The target, a beta-hydroxyacyl-ACP dehydratase from Phycisphaerae: MKFALIDRVMELEPGRRIVAVKAVTLAEEYLAEHFPTFPVLPGVFMLECMTEAARWLVHASRNFMHSVVLLHSAKGVTYKSFVAPGQLLRVEVICRRLGEEGSDFSGAGFCGADEVVKGRFSLRHMTLASRSPTWAATDERIVDEARRRWSILYRGVSAVSGETVGSASGIG

The starting minibinder: EEEFDVRSVSIKEVRPFLEPEEKSPDVFVQPLLLETKKGPMAYLRYVIFKDGKQKIRIVPLKKVKR

In silico complex, binder last:
């Protein structure tokens, strides 16, 4: 079962910044099959949201070059309050460094105007084939699924209905 | 009964992934260290790929409190 926290990407600046949202519900925690870890923290939940947003920023910035983009380390993540079901969590992630095998971020989360979490963390970029060469087909499947999911999360609209010229020059 | 004491816990550290088992290159495991009202607690954060989809599970380290 996929742990899909981010519901929509609101803003994207490749290589630099992403803004995404999560509508917090009780039902998603059951669907994620994290029941043994259900009592585990708003902080961990919010870190996972920031991590997923950062992962999308990496994928979008590097054209899904690595199938596996995962939380590598985090330290000093602090939060001010609990985010309850029915609230919208908005995460803003700024890329501090984007390398080939890893990336560094500052993240913050908000409910309305209130900052409820912030922290710094790093991601690692790799493929399963780099661990075991016979897994290249699985890497392709991961990328295919990530591209499918991305098309749902980010609605960059540059398509012009009925036009014969190329796309509009909008950023998207 | 079970107190969802999420408001009083902070993330002390998420540590790098452990070395993979050869036959499970699609499973990633890393320590997650939390500060709770009952003191430090250690968890394992699993990331598993299945059918191209990422699944995350967080489970406690039962015996070892290091």
């Amino acid at each position: 079962m996929k742990f899909a926290l981010i519901d929509r990407v609101m803003e994207l600046e490749p290589g630099r910044r992403i803004v995404a949202v999560k509508a917090v519900t009780l039902a998603e925690e059951y669907l994620a099959e994290h029941f043994p870890t259900f009592p585990v923290l708003p902080g961990v939940f919010m870190l996972e949201c920031m991590t997923e947003a950062a992962r999308w920023l990496v994928h979008a910035s590097r054209n899904f070059m690595h199938s596996v983009v995962l939380l590598h380390s985090a330290k000093g993540v602090t939060y001010k309050s609990f985010v309850a079901p029915g609230q919208l969590l908005r995460v803003e992630v700024i890329c501090r460094r984007l390398g080939e095998e890893g990336s560094d971020f500052s993240g913050a989360g908000f409910c309305g105007a209130d900052e409820v979490v912030k922290g710094r963390f790093s991601l690692r970029h790799m493929t399963l084939a780099s661990r075991s060469p016979t897994w290249a087909a699985t890497d392709e499947r991961i990328v295919d699924e990530a591209r499918r999911r991305w098309s749902i999360l980010y609605r960059g609209v540059s398509a012009v209905s009925g036009e014969t010229v190329g796309s509009a020059s909008g950023i998207g | 009964e079970e107190e969802f004491d999420v408001r009083s816990v902070s993330i002390k550290e998420v540590r790098p992934f452990l070395e993979p088992e050869e036959k499970s290159p699609d499973v990633f495991v890393q320590p997650l260290l939390l500060e709770t009202k009952k003191g430090p607690m250690a968890y394992l954060r699993y990331v598993i790929f299945k059918d191209g989809k990422q699944k995350i599970r967080i489970v406690p380290l039962k015996k070892v409190k290091r």

The site combined a hydrophobic stretch of the target from F38 to V44, strand residues from V68 to Y79, a patch around R131 and W135, and the N-terminus. All structures and outcomes were computed rather than measured, with each effect drawn from a comparison of predicted interfaces.

The first variant combined S8N, in a binder loop without steady target contact, and L34I, on a strand resting against target V44. The pair had a neutral influence on predicted binding and was not kept. I34 only grazed target V40 and V44, while binder I58 picked up V44, perhaps compensating.

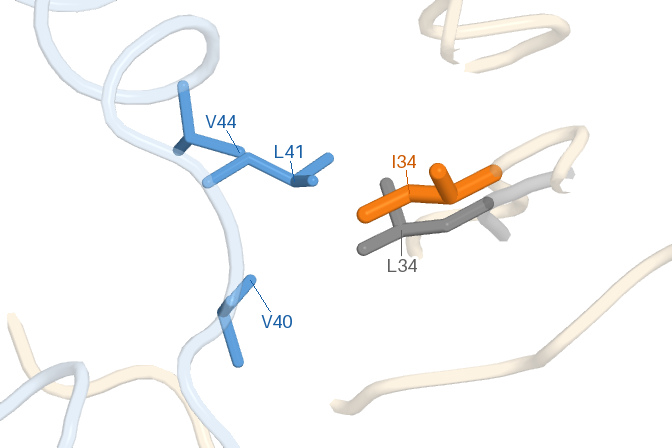
L34I beside target V40, L41 and V44, with the old side chain gray, the new one orange and target residues blue. Dashes in these pictures mark polar contacts in a single prediction; the text goes by what most predictions agree on, which may be fewer bonds.

Q54M replaced a strand glutamine that hydrogen-bonded to target R55. The predicted outcome was an improvement, making this the best design so far. Methionine lay against R55, and the pose shifted so that binder V9 formed a backbone hydrogen bond with target Y79. The benefit may have come partly from that repositioning.

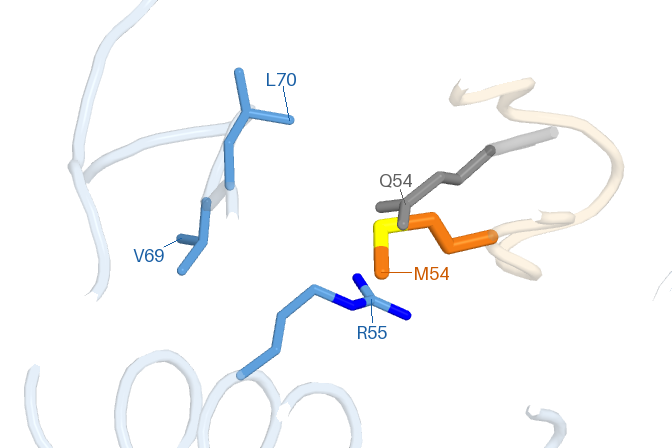
Q54M with target R55, V69 and L70.

R7Y and P16D changed a loop arginine, backbone-bonded to target S81, and a strand proline against target H72. Together they yielded a far looser predicted binder, which could not be placed reliably. Losing proline's rigidity and nonpolar ring might have mattered, but neither swap was tested alone.

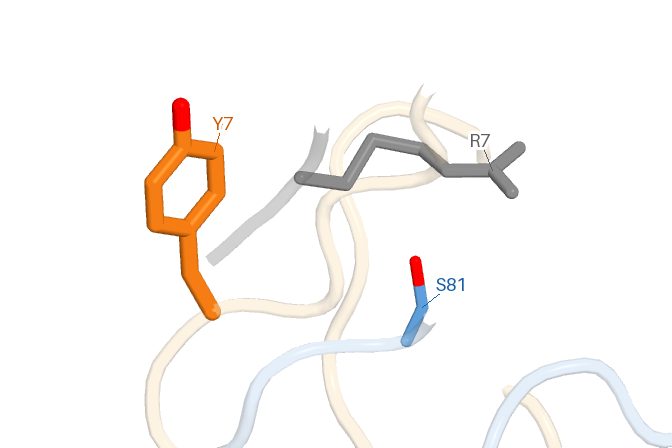
R7Y near target S81, with the variant laid onto the earlier pose.

Next came I11M and E22D. Binder I11 touched target V40, G43 and Y79 and paired with the V77 backbone; binder E22 contacted target W135 and formed a salt bridge with R131. The variant was modelled as looser than the best design so far. The pose shifted and neither new residue held a steady contact. Methionine lacks isoleucine's strand-favoring branch and aspartate has less reach than glutamate, so either could have contributed.

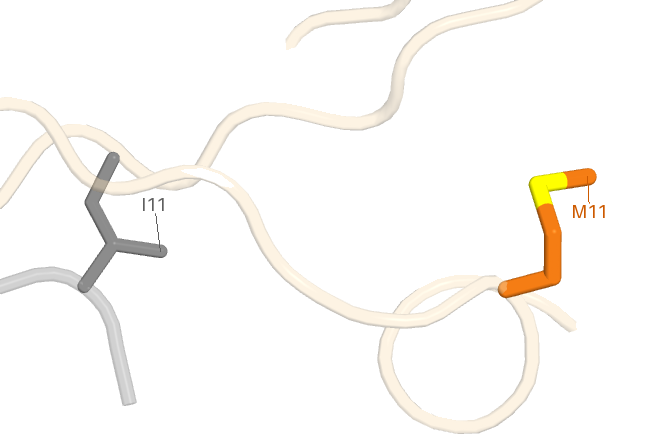
I11M, with the old binder laid onto the new pose.

F49T removed a ring lying against target V68 and I142, while M54Q reverted the methionine beside target R55. Binding was expected to be much weaker. In a shifted pose, T49 retained only I142, and Q54 merely brushed target S67. Undoing the earlier gain probably hurt, leaving threonine's share uncertain.

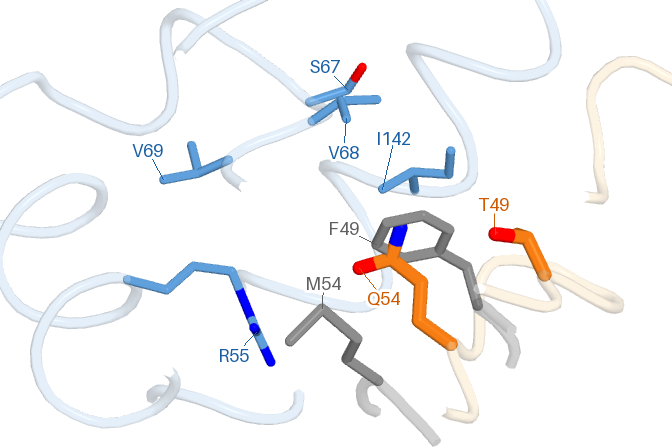
M54Q and F49T among target R55, S67, V68, V69 and I142.

Under I58L, at a strand position touching target F3 and V44, predicted affinity hardly moved, and isoleucine stayed. Leucine met target E48 instead, and binder E2 replaced V9 as the backbone partner of target Y79. The shifted pose apparently traded comparable contacts.

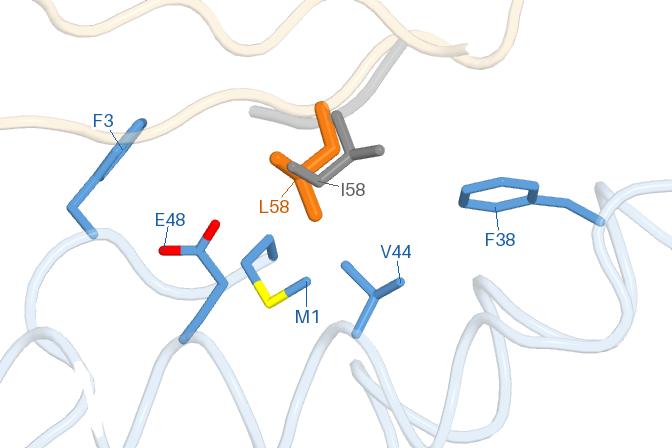
I58L with target F3, V44 and E48.

Q30Y changed a strand glutamine that leaned on target L70 and hydrogen-bonded to the L71 backbone. The swap favored predicted binding and joined Q54M in the best design so far. As the pose adjusted, tyrosine kept the L70 contact and hydrogen-bonded to target H72. A broad ring with a polar tip plausibly suited this partly hydrophobic, partly polar surface.

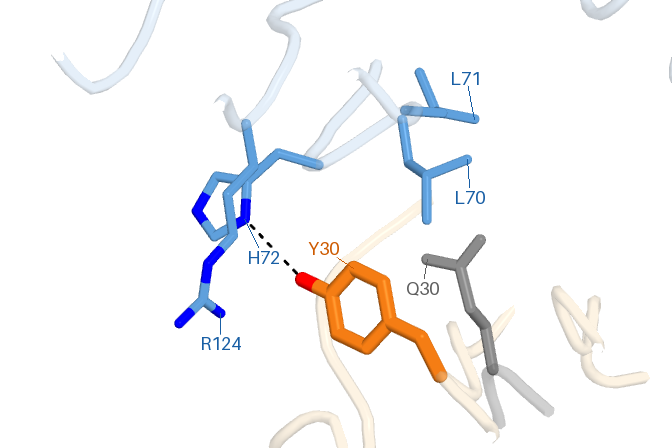
Q30Y beside target L70, L71, H72 and R124.

I58L was tried again on this new background, where I58 touched target F38 and V44. The predicted outcome was a large loss. No dependable pose emerged to explain it, though the contrast suggested that tolerance for leucine depended on how the binder was seated.

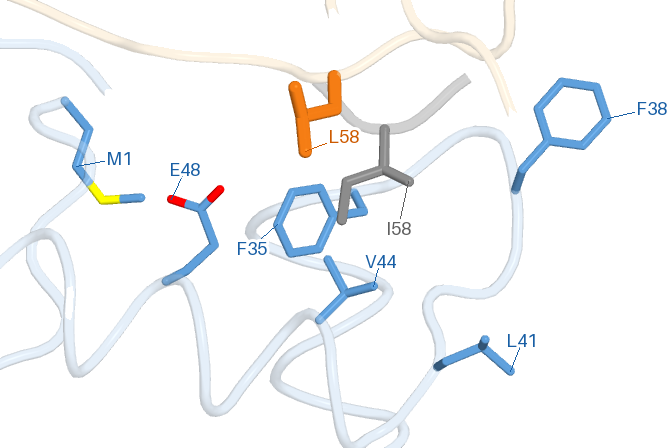
I58L with target F38, L41, V44 and E48.

P25Y and D26L, at loop positions that each grazed target W135, yielded a much looser binder in the prediction. L26 lay against target L128 and W135, but Y25 had no stable partner and the binder sat differently altogether. The original proline and aspartate may have helped shape the loop.

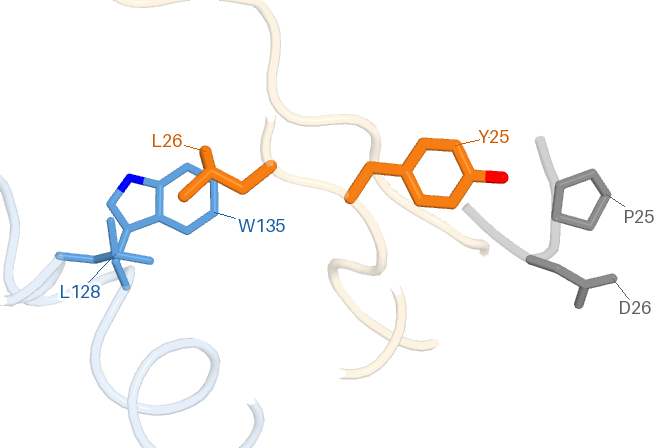
D26L and P25Y near target L128 and W135, with the old binder laid onto the new pose.

F49W enlarged a strand residue that by now only skimmed target W135 and T138. The result was predicted to bind far more loosely than the best design so far. Its placement was uncertain, so crowding by the larger ring was only a possible explanation.

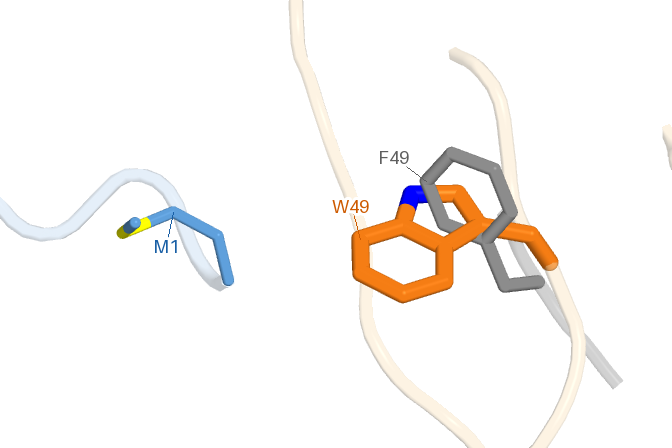
F49W with target M1.

D51I replaced a loop aspartate in marginal contact with target R141. There was reason to expect weaker binding. Isoleucine found no steady partner, and the pose shifted, breaking the backbone pairing of binder I11 with target V77. A polar residue may have suited this loop better.

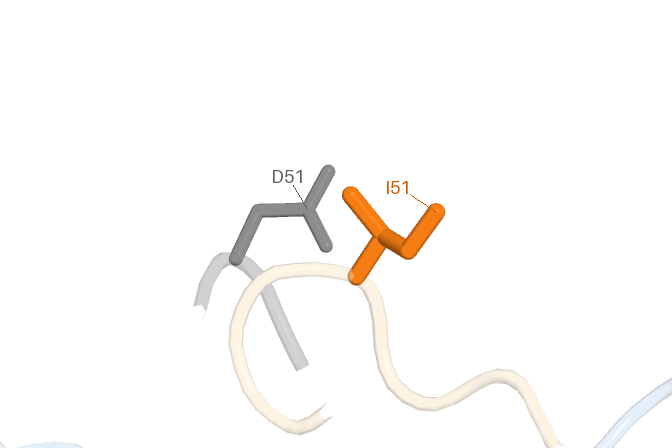
D51I, with the old binder laid onto the new pose.

Under A42L, which enlarged a strand alanine nestled against target F38, computed affinity fell sharply. No trustworthy pose remained; possibly the space fitted a methyl group but not leucine.

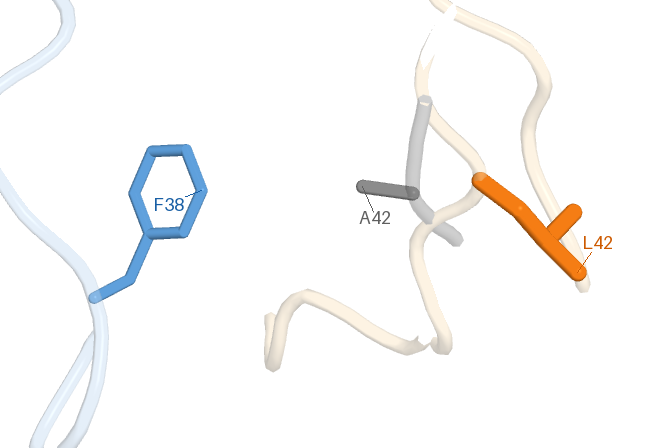
A42L beside target F38.

F49L and V59S altered two strand residues, the first lightly touching target W135 and T138, the second without steady contact. The pair favored modelled binding, and both were carried forward. L49 kept the same light contacts and S59 brushed target F38. Elsewhere, binder F4 gained target P39 and P42, and binder S10 hydrogen-bonded to the target Y79 backbone. The benefit looked indirect and could not be assigned to either swap.

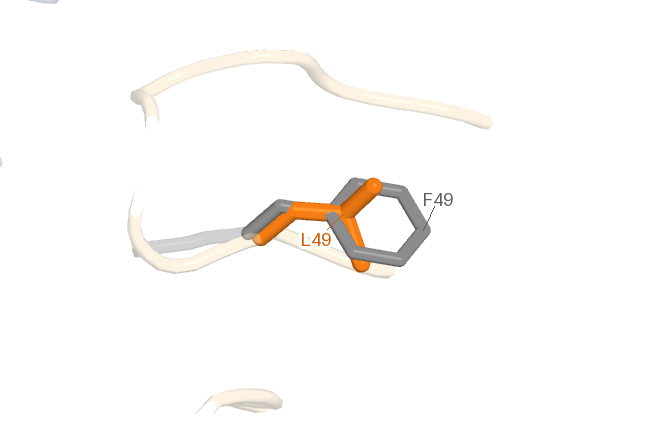
The binder's F49L swap in close-up.

I48V shortened a strand residue against target L128, and K55F replaced a lysine barely reaching target M1 and F3. The predicted outcome was a steep loss. Both positions kept their contacts, but binder F4 let go of target P39, P42 and F82. That distant change may have mattered, since the local contacts explained little.

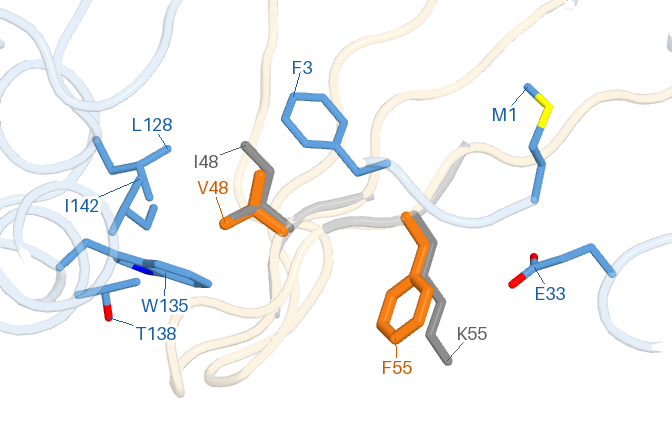
I48V and K55F with target M1, F3, L128 and W135.

L32F and P60W put aromatic rings at strand positions resting on target L71 and F38, respectively. They yielded a far looser predicted binder. F32 added target H72, but W60 left F38 and only grazed target H34, and binder F4 again lost its partners. Those losses seemed to outweigh the added packing.

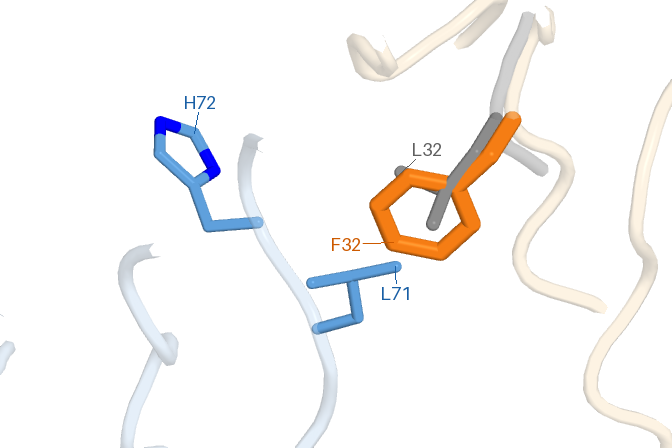
L32F beside target L71 and H72.

S24L replaced a strand serine at the fringe of target W135, and the variant was predicted to be looser than the best design so far. Leucine made no lasting contact, while binder A42 and L44 lost target F38 and V44, respectively. The extra hydrophobic surface apparently had nothing to cover.

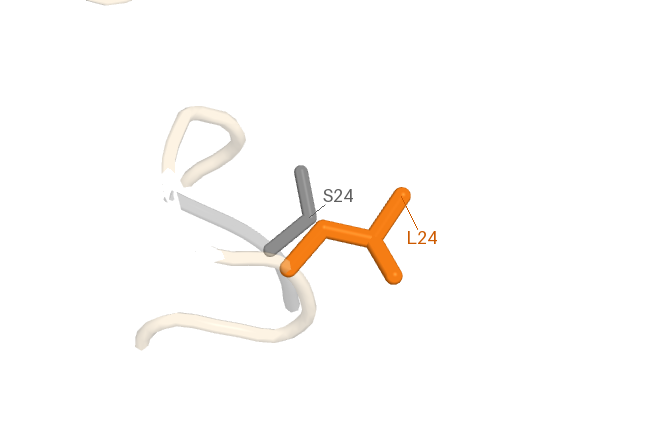
The binder's S24L swap in close-up.

I58V trimmed the isoleucine now lying on target L41 and V44. Binding was expected to be about the same, and the swap was not kept. Valine held both contacts and added target F38, suggesting that a shorter side chain with the same branching sufficed.

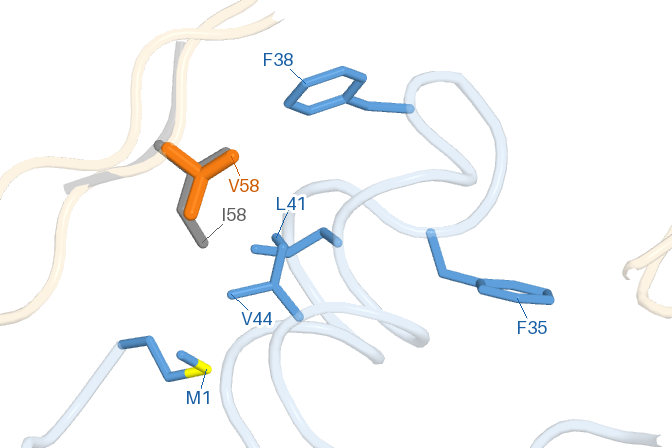
I58V among target F38, L41 and V44.

V14S changed a strand valine that both touched target A74 and paired with its backbone. Predicted affinity moved downward. Serine preserved both interactions, so the contacts offered no clear local cause, although binder L44 lost target V44. Serine's lower hydrophobicity and weaker strand preference may have contributed.

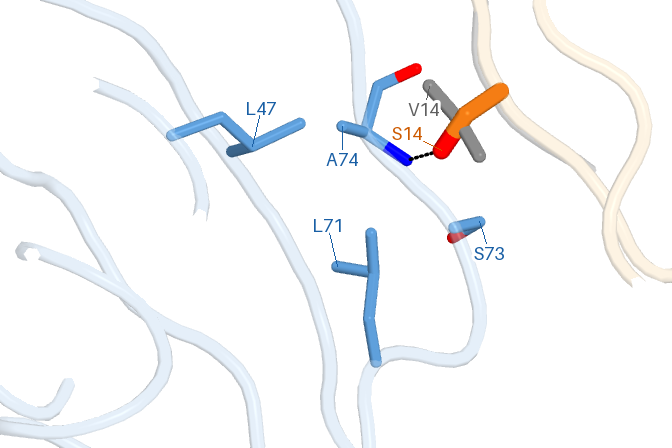
V14S with target L47, L71, S73 and A74.

The best design overall carried Q30Y, F49L, Q54M and V59S. Its interface was modelled with confidence, and it was predicted to bind far better than the start.

Its sequence: EEEFDVRSVSIKEVRPFLEPEEKSPDVFVYPLLLETKKGPMAYLRYVILKDGKMKIRISPLKKVKR

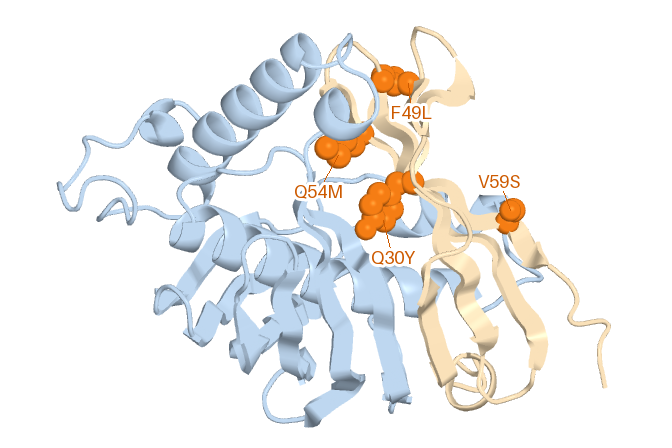
The final complex, with the target pale blue, the binder pale orange and side chains differing from the start as orange spheres.

The predictions favored a binder that paired its backbone with target A74, G76 and V77 through positions 11, 12 and 14, with branched hydrophobic residues at 11 and 14. Binder F4, V6 and V9 covered the surface around target P39, Y79 and F82. Tyrosines at 30 and 46 combined hydrogen bonding with packing over target L70 and L71. Methionine was preferred to glutamine at 54, where it finally lay against target F3 and I142. The target's F38 to V44 stretch suited a small alanine at 42 and isoleucine or valine at 58, alongside binder P60. Binder E19 formed salt bridges with target R124 and R131, while binder F28 covered target M126, L128 and W135, though neither position was varied.

The predictions disfavored extra bulk at 42 and 49, hydrophobic replacements at the peripheral positions 24 and 51, serine at 14, and leucine at 58 once Y30 was present. They also counselled caution with the prolines at 16, 25 and 60: every variant removing one fared far worse, although each carried a second swap.